Designing a minibinder against a DUF695 domain-containing protein

The target is a DUF695 domain-containing protein, with this sequence: MTYHIKIKRIPYEEPYHLELHWDISNNIQSLKFELYHNSNDLLTIASGLENFPRHSNDLFLYEIGSEKKEDNFAYYFLLRAFLTSPFGQSAIHIKFCNNLLSPHTSNSEFYIHTLPSDINRLGNLFRKLSELKDSYLIWNDKEDYIGEEYEYKWYDIK

The starting binder is: SLEEKYKEFKDYPDAANEEMLEEMLEELKEELEKVGDEDSEEAIELRRWIKRVIRVIERNERNR

Predicted complex (target, then binder):
């Protein structure tokens, strides 16, 4: 089982704003996209994930945009962490809609099934990324990486 | 204020579709012209916001 979340940080108007290149896979479906973010979002994600779950009904929700046409958003992005059982099973729900019409529509929605301790690892990586020094974050089912450079072949996130 | 009208897009300008980007850019430029002191914090912030919007417009043109 080889799932991952990979992020490349592109400085653009730091310390307030940044661009993130996302590469997400549950080993069945893959999703790549580039978004502008408020730098504080890294702290928000870190805080929601690093001690997840804080209670039996805990939920972390991070959203940008909307699927509704009347809202005039160019996309919708969802990252949601939740428990799938009372016995410590969890998932990360990923959804990305580019809000374009056929034949340019691209909608992706899938789940990464993982443990709360693995979600905590991801939260810790976002905490480190929020220091705005490292450029590469890699989280998968076996290991973590965060650093300024990456010697291995980096997948094209474009 | 423009900050309230466009609060969902100020930090996420690439979340705005093309129509919204053009409207936002036009209104920001008009607001900047109203600010008489080019060195004021208000003028500086408006220019930064305009730059963010233009960056998105240019990226969208490249990805067409």
């Amino acid at each position: 089982m080889t799932y991952h979340i990979k992020i490349k940080r592109i400085p653009y108007e730091e310390p307030y704003h940044l661009e993130l290149h996302w590469d997400i896979s549950n080993n069945i479906q893959s999703l790549k996209f580039e978004l502008y973010h408020n730098s504080n979002d890294l702290l928000t994600i870190a805080s929601g994930l690093e001690n997840f779950p804080r209670h039996s009904n805990d939920l972390f929700l991070y959203e940008i945009g909307s699927e509704k046409k009347e809202d005039n958003f160019a996309y919708y992005f969802l990252l949601r962490a939740f428990l799938t059982s009372p016995f410590g099973q969890s998932a990360i729900h990923i959804k990305f809609c580019n809000n374009l019409l056929s034949p340019h529509t691209s909608n992706s929605e899938f789940y990464i099934h993982t443990l709360p301790s693995d979600i905590n690892r991801l939260g810790n990586l976002f905490r480190k990324l929020s220091e705005l020094k490292d450029s590469y974050l890699i989280w998968n089912d076996k290991e973590d990486y965060i650093g300024e450079e990456y010697e291995y072949k980096w997948y094209d996130i474009k | 204020s423009l900050e309230e009208k466009y609060k969902e897009f100020k930090d996420y300008p690439d979340a705005a579709n093309e129509e919204m980007l053009e409207e936002m850019l036009e209104e920001l430029k008009e607001e900047l012209e109203k600010v008489g002191d080019e060195d004021s914090e208000e003028a500086i912030e408006l220019r930064r916001w305009i730059k963010r919007v233009i960056r998105v417009i240019e990226r969208n043109e490249r990805n067409r």

All structures and binding effects here are inferred by computation, not measured.

What happens when the binder's glutamate 8 goes to tyrosine and aspartate 11 to threonine? Predicted binding is much weaker, and no reliable complex emerges. Both sit in a binder loop, where Glu8 rested against the target's Phe73 and Asp11 hydrogen-bonded to its His17 and Asn38. Threonine may be unable to replace that carboxylate, though either mutation could be responsible.

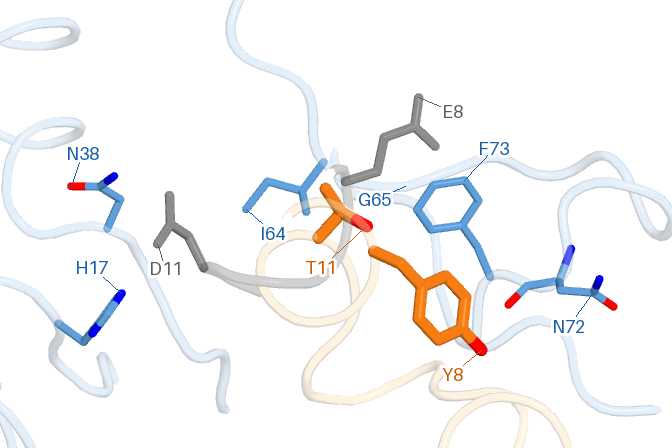
Glutamate 8 to tyrosine and aspartate 11 to threonine, overlaid on the earlier pose near target His17, Asn38 and Phe73, with old side chains gray, new ones orange and target residues blue. These views use one predicted model apiece and draw its polar contacts as dashes; a bond that most other predictions lack is treated as absent in the text.

How does the starting design take aspartate 11 to proline with arginine 52 to isoleucine? The pair is predicted to destabilize the complex greatly, leaving its geometry uncertain. Proline cannot reproduce Asp11's side-chain hydrogen bonds. In the binder's third helix, Arg52 lay against target Tyr12 and His17 and formed a salt bridge with Glu13, which uncharged isoleucine cannot do.

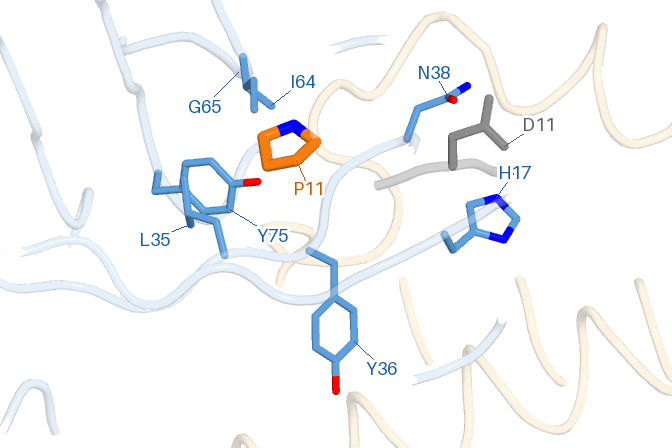
Aspartate 11 to proline, overlaid on the earlier pose near target His17 and Asn38.

What about phenylalanine 9 to lysine with aspartate 11 to glutamate? Predicted binding is far weaker, with no dependable placement of the binder. Lysine removes a loop aromatic that met the target's Phe73. Glutamate keeps the charge at 11, but its extra carbon may misalign it with His17 and Asn38.

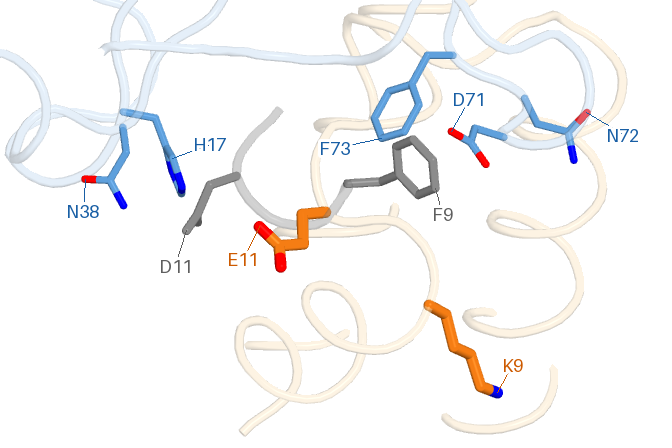
Phenylalanine 9 to lysine and aspartate 11 to glutamate, overlaid on the earlier pose near target His17, Asn38 and Phe73.

Where do aspartate 14 to methionine and arginine 55 to leucine lead? They are predicted to destabilize the complex severely, and its structure is in doubt. The loop's Asp14 hydrogen-bonded to the target's Tyr75 and Tyr36 backbone, while Arg55, in the third helix, paired with Glu19 and hydrogen-bonded to Tyr36. Hydrophobic replacements probably leave these polar groups unsatisfied. The starting design remains the running best.

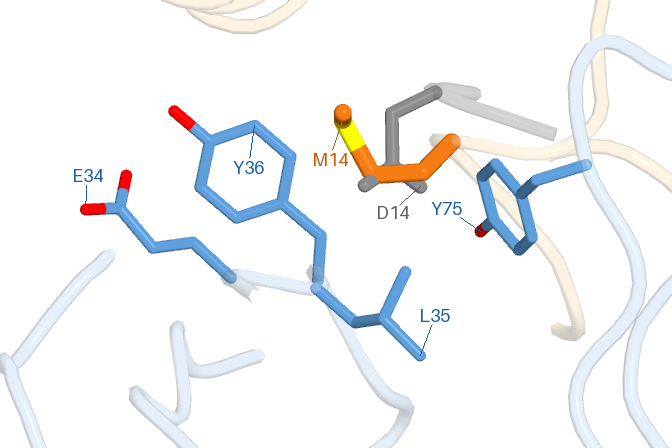
Aspartate 14 to methionine, near target Tyr36 and Tyr75.

What comes of asparagine 17 to threonine and methionine 20 to glutamine? Predicted binding is much stronger, and this becomes the running best. The loop's Asn17 hydrogen-bonded to target Asn72, whereas Thr17 simply rests against it. In the second helix, Gln20 only grazes Asn72, where methionine made fuller contact. These thinner contacts do not explain the gain, though a new hydrogen bond from the binder's Arg59 to the target's Glu34 backbone may contribute.

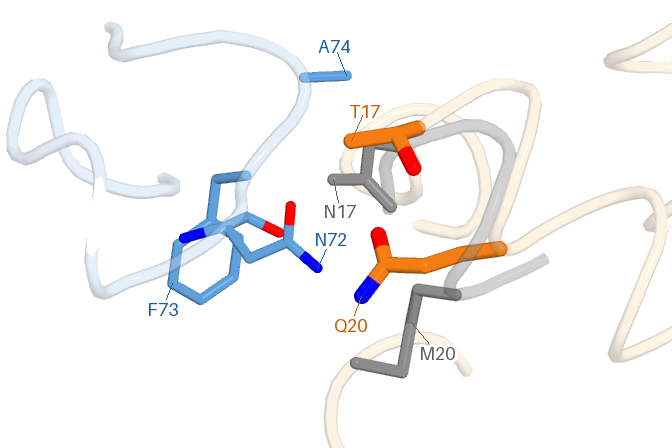
Asparagine 17 to threonine and methionine 20 to glutamine, near target Asn72 and Phe73.

From there, how do threonine 17 to valine and arginine 55 to glutamine fare? Predicted binding becomes far weaker, with no trustworthy arrangement of the chains. Valine resembles the threonine beside target Asn72 but lacks its hydroxyl. Glutamine can hydrogen-bond but cannot form Arg55's salt bridge with target Glu19, plausibly the larger loss.

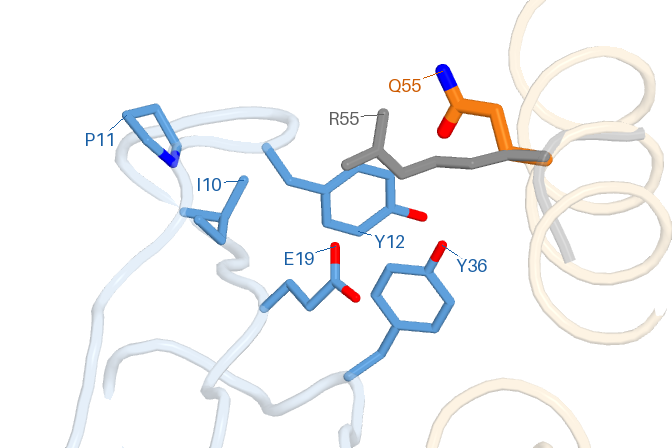
Arginine 55 to glutamine, overlaid on the earlier pose near target Tyr12, Glu19 and Tyr36.

What is the effect of glutamate 8 to lysine and lysine 10 to arginine? Predicted binding is essentially unchanged, so neither is kept. Lys8 sits closer against target Phe73 and hydrogen-bonds to the Asp71 backbone, while Arg10, in the same loop, only skims His17, as lysine did. The binder's Arg52 regains contact with target Tyr12 and its Arg59 leaves Tyr36, so gains and losses may cancel.

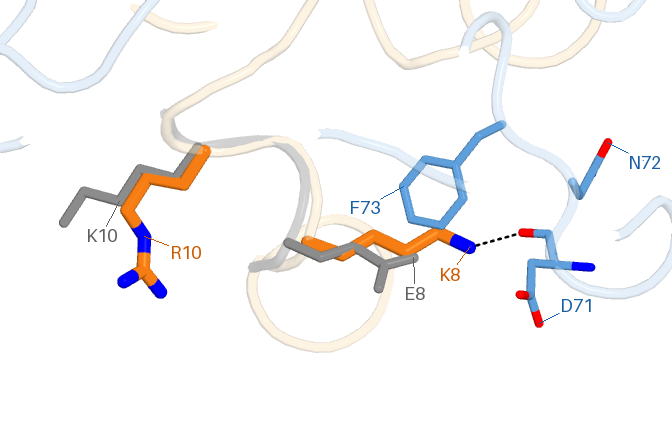
Glutamate 8 to lysine and lysine 10 to arginine, near target Asp71 and Phe73.

What follows from glutamate 8 to aspartate, lysine 10 to tyrosine and arginine 47 to lysine? The trio is predicted to stabilize the complex and becomes the running best. Asp8 settles against target Phe73, Tyr10 hardly reaches His17, and position 47, in the third helix, has no lasting target contact before or after. The benefit may be indirect: the binder's Gln20 now hydrogen-bonds to the Asn72 backbone, and Arg52 lies against target Tyr12 and His17 again.

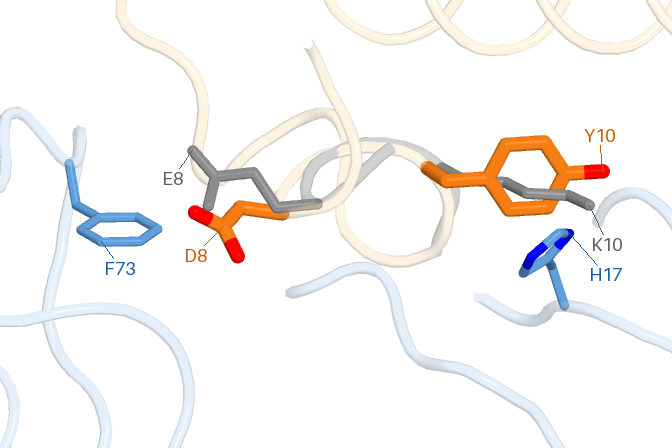
Glutamate 8 to aspartate and lysine 10 to tyrosine, near target His17 and Phe73.

How does the loop respond to alanine 15 to valine and alanine 16 to leucine? Predicted binding is weaker, and both are dropped. Val15 keeps alanine's contacts with target Phe73 and Tyr75 and its backbone hydrogen bond to Ala74, which position 16 still only brushes. The added bulk seems to shift the loop: the binder's Tyr10 gains a hold on His17, but Asp11 loses it and Phe9 leaves Phe73.

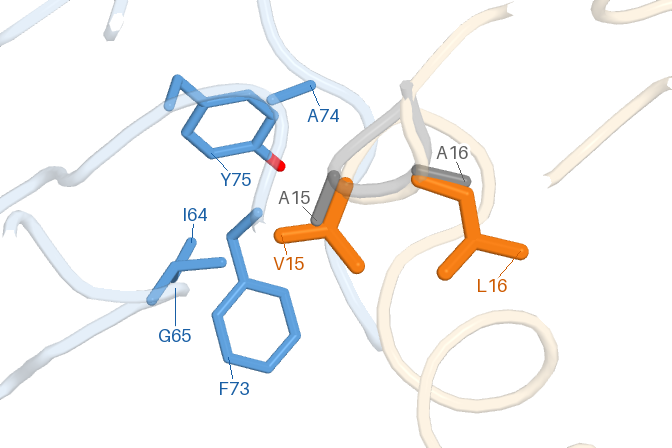
Alanine 15 to valine and alanine 16 to leucine, near target Phe73, Ala74 and Tyr75.

And aspartate 14 to leucine with alanine 15 to methionine? These are predicted to destabilize the complex heavily, leaving the binder without a clear position. Leucine's side chain cannot make Asp14's hydrogen bonds to target Tyr36 and Tyr75, and methionine may crowd the spot where Ala15's backbone meets Ala74.

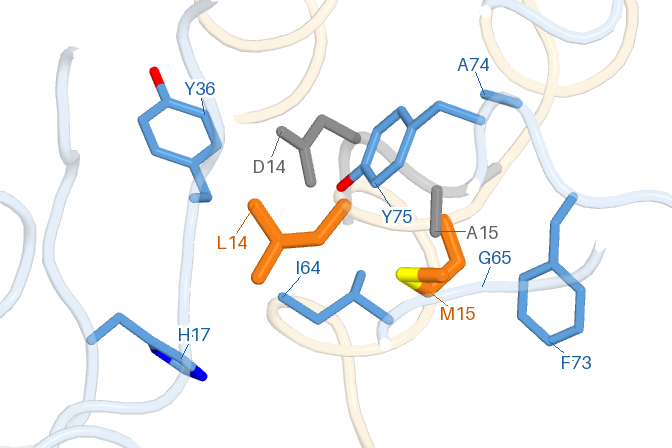
Aspartate 14 to leucine and alanine 15 to methionine, near target Tyr36, Ala74 and Tyr75.

What do aspartate 14 to glutamate and arginine 55 to tyrosine do? Predicted binding is much weaker, and the modelled complex is unreliable. Glutamate retains the charge but may overshoot the target's Tyr36 backbone and Tyr75. Tyrosine offers a ring to the target's Tyr12 and Tyr36, where Arg55 lay, but no positive charge for Glu19.

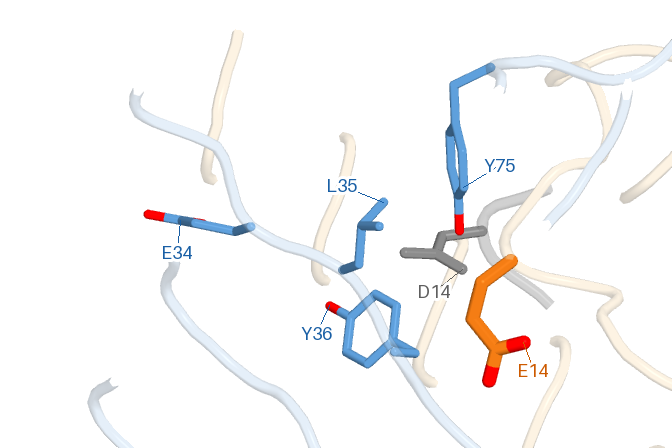
Aspartate 14 to glutamate, near target Tyr36 and Tyr75.

What happens with aspartate 8 to phenylalanine and arginine 59 to glutamate? The pair is predicted to destabilize the complex and is set aside. Phe8 reaches target Ile64 as well as Phe73. In the third helix, Glu59 hydrogen-bonds to Tyr36, but gives up arginine's bond to the Glu34 backbone and replaces the Glu19 salt bridge with neighbouring negative charges. The binder's Asp11 and Arg52 also loosen against His17, so the cost cannot be pinned on either mutation.

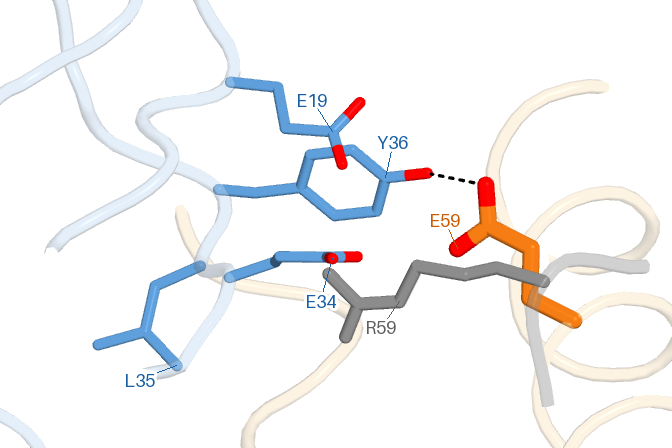
Arginine 59 to glutamate, near target Glu19, Glu34 and Tyr36.

How about proline 13 to valine with arginine 52 to tyrosine? Predicted binding is far weaker, and no convincing complex forms in the model. The binder's Pro13 leaned on target Tyr36, and its rigid ring may help shape the loop. Tyrosine at 52, like isoleucine earlier, forfeits the salt bridge to target Glu13.

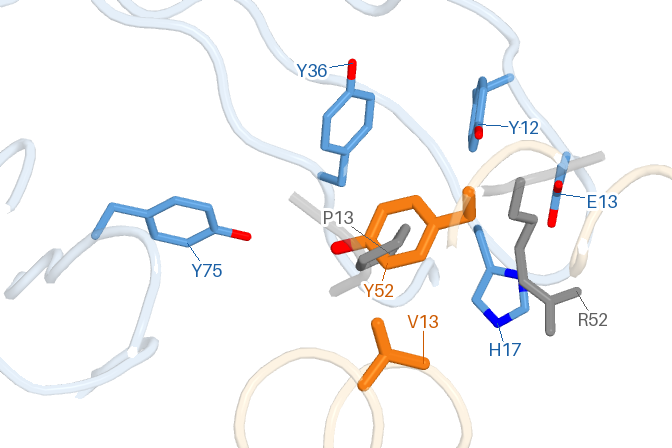
Proline 13 to valine and arginine 52 to tyrosine, near target Glu13, His17 and Tyr36.

What results from aspartate 14 to glutamate with glutamine 20 to glutamate? The mutations are predicted to destabilize the complex sharply, leaving its structure unsettled. Glu20 lacks the amide that could donate a hydrogen bond to the target's Asn72 backbone. Glu14 has now fared badly with different partners, suggesting that the site by target Tyr36 and Tyr75 depends on aspartate's shorter reach.

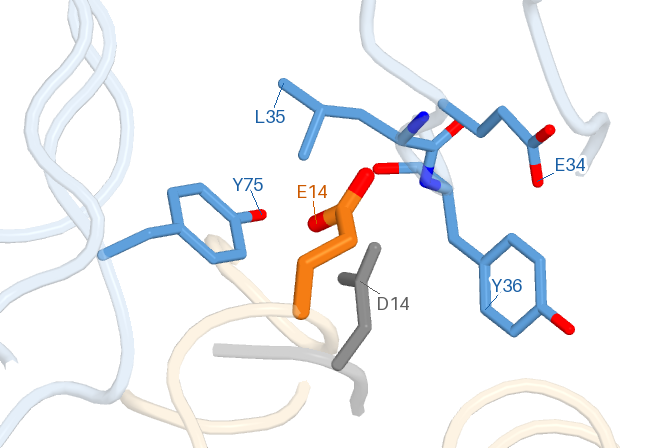
Aspartate 14 to glutamate, overlaid on the earlier pose near target Tyr36 and Tyr75.

Where do aspartate 8 to phenylalanine and proline 13 to tyrosine leave the design? Predicted binding is much weaker, with no secure fit between the chains. Phe8 was earlier accommodated beside target Phe73, so suspicion falls more on Tyr13, which replaces the compact proline at target Tyr36 with a bulkier, more flexible residue.

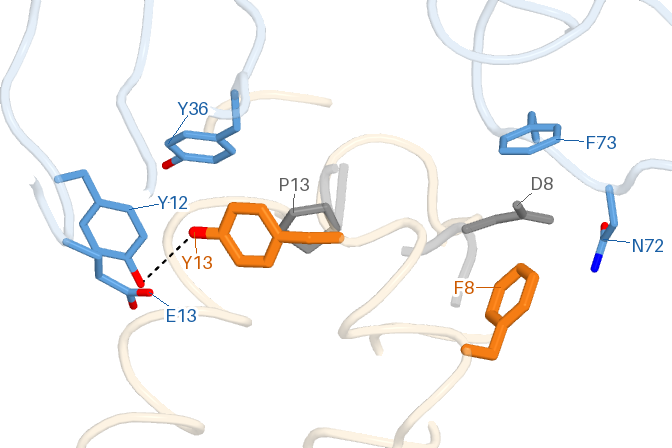
Aspartate 8 to phenylalanine and proline 13 to tyrosine, near target Tyr36 and Phe73.

What about aspartate 8 to lysine, tyrosine 10 to arginine and threonine 17 to asparagine? Predicted binding is weaker, so the running best stands. Lys8 again meets target Phe73 and the Asp71 backbone, Arg10 remains at the fringe of His17, and Asn17 hydrogen-bonds to Asn72. However, the binder's Arg59 loses its salt bridge to Glu19. Added hydrogen bonds need not improve the whole design.

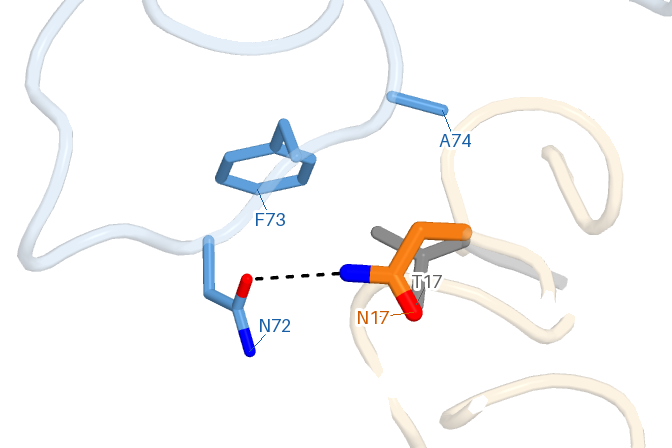
Threonine 17 to asparagine, near target Asn72 and Phe73.

How do glutamate 3 to lysine and arginine 59 to glutamate turn out? Together they are predicted to stabilize the complex, and both are kept. Position 3, in the first helix, makes no persistent target contact with either side chain. Glu59 again hydrogen-bonds to target Tyr36 while sitting near the like-charged Glu19, and the binder's Ala15 slips off Phe73. The contacts leave the gain unexplained. Lys3 might act through the binder's fold or overall charge, but neither mutation was tested alone.

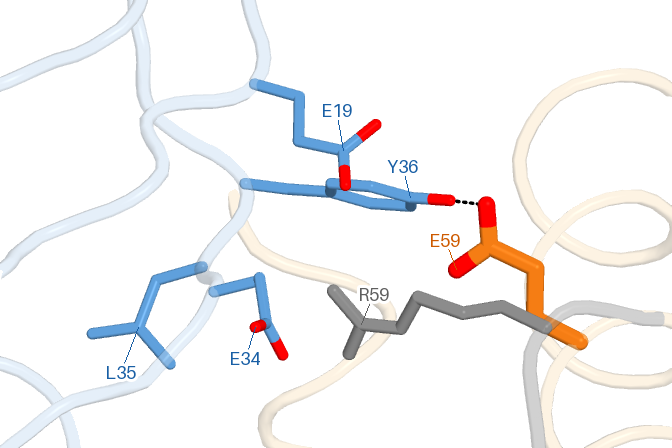
Arginine 59 to glutamate, near target Glu19, Glu34 and Tyr36.

That design is the overall best, carrying Lys3, Asp8, Tyr10, Thr17, Gln20, Lys47 and Glu59. Its interface is modelled with confidence, and its predicted binding is much stronger than the starting design's.

Its sequence is: SLKEKYKDFYDYPDAATEEQLEEMLEELKEELEKVGDEDSEEAIELKRWIKRVIRVIEENERNR

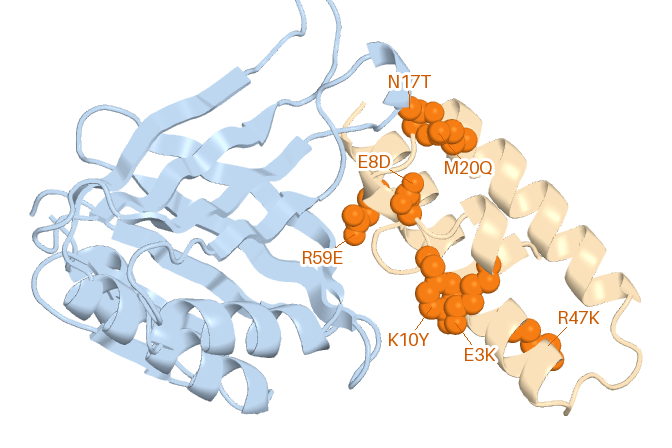
The final complex, with the target pale blue, the binder pale orange and side chains that differ from the start as orange spheres.

The predictions favor a binder loop with short acidic side chains at Asp11, facing target His17 and Asn38, and Asp14, facing Tyr36 and Tyr75. Around them, they favor aromatic Phe9 against target Phe73, the binder's Tyr12 against His37, Ile64 and Asp41, a rigid Pro13, and a small Ala15 whose backbone pairs with Ala74. Neutral, polar Thr17 and Gln20 suit the area around target Asn72. In the third helix, they favor long, positive Arg52 and Arg55 for target Glu13 and Glu19, with hydrophobic Val56 against Tyr36. Binder positions 8, 10 and 59 appear more flexible, depending on the accompanying mutations.

The predictions argue against lengthening Asp11 or Asp14 or removing their charge, neutralizing Arg52 or Arg55, replacing Pro13, and adding bulk at 15 and 16. Because mutations always came in groups, these preferences are inferences, best supported where a position fared poorly with several different partners.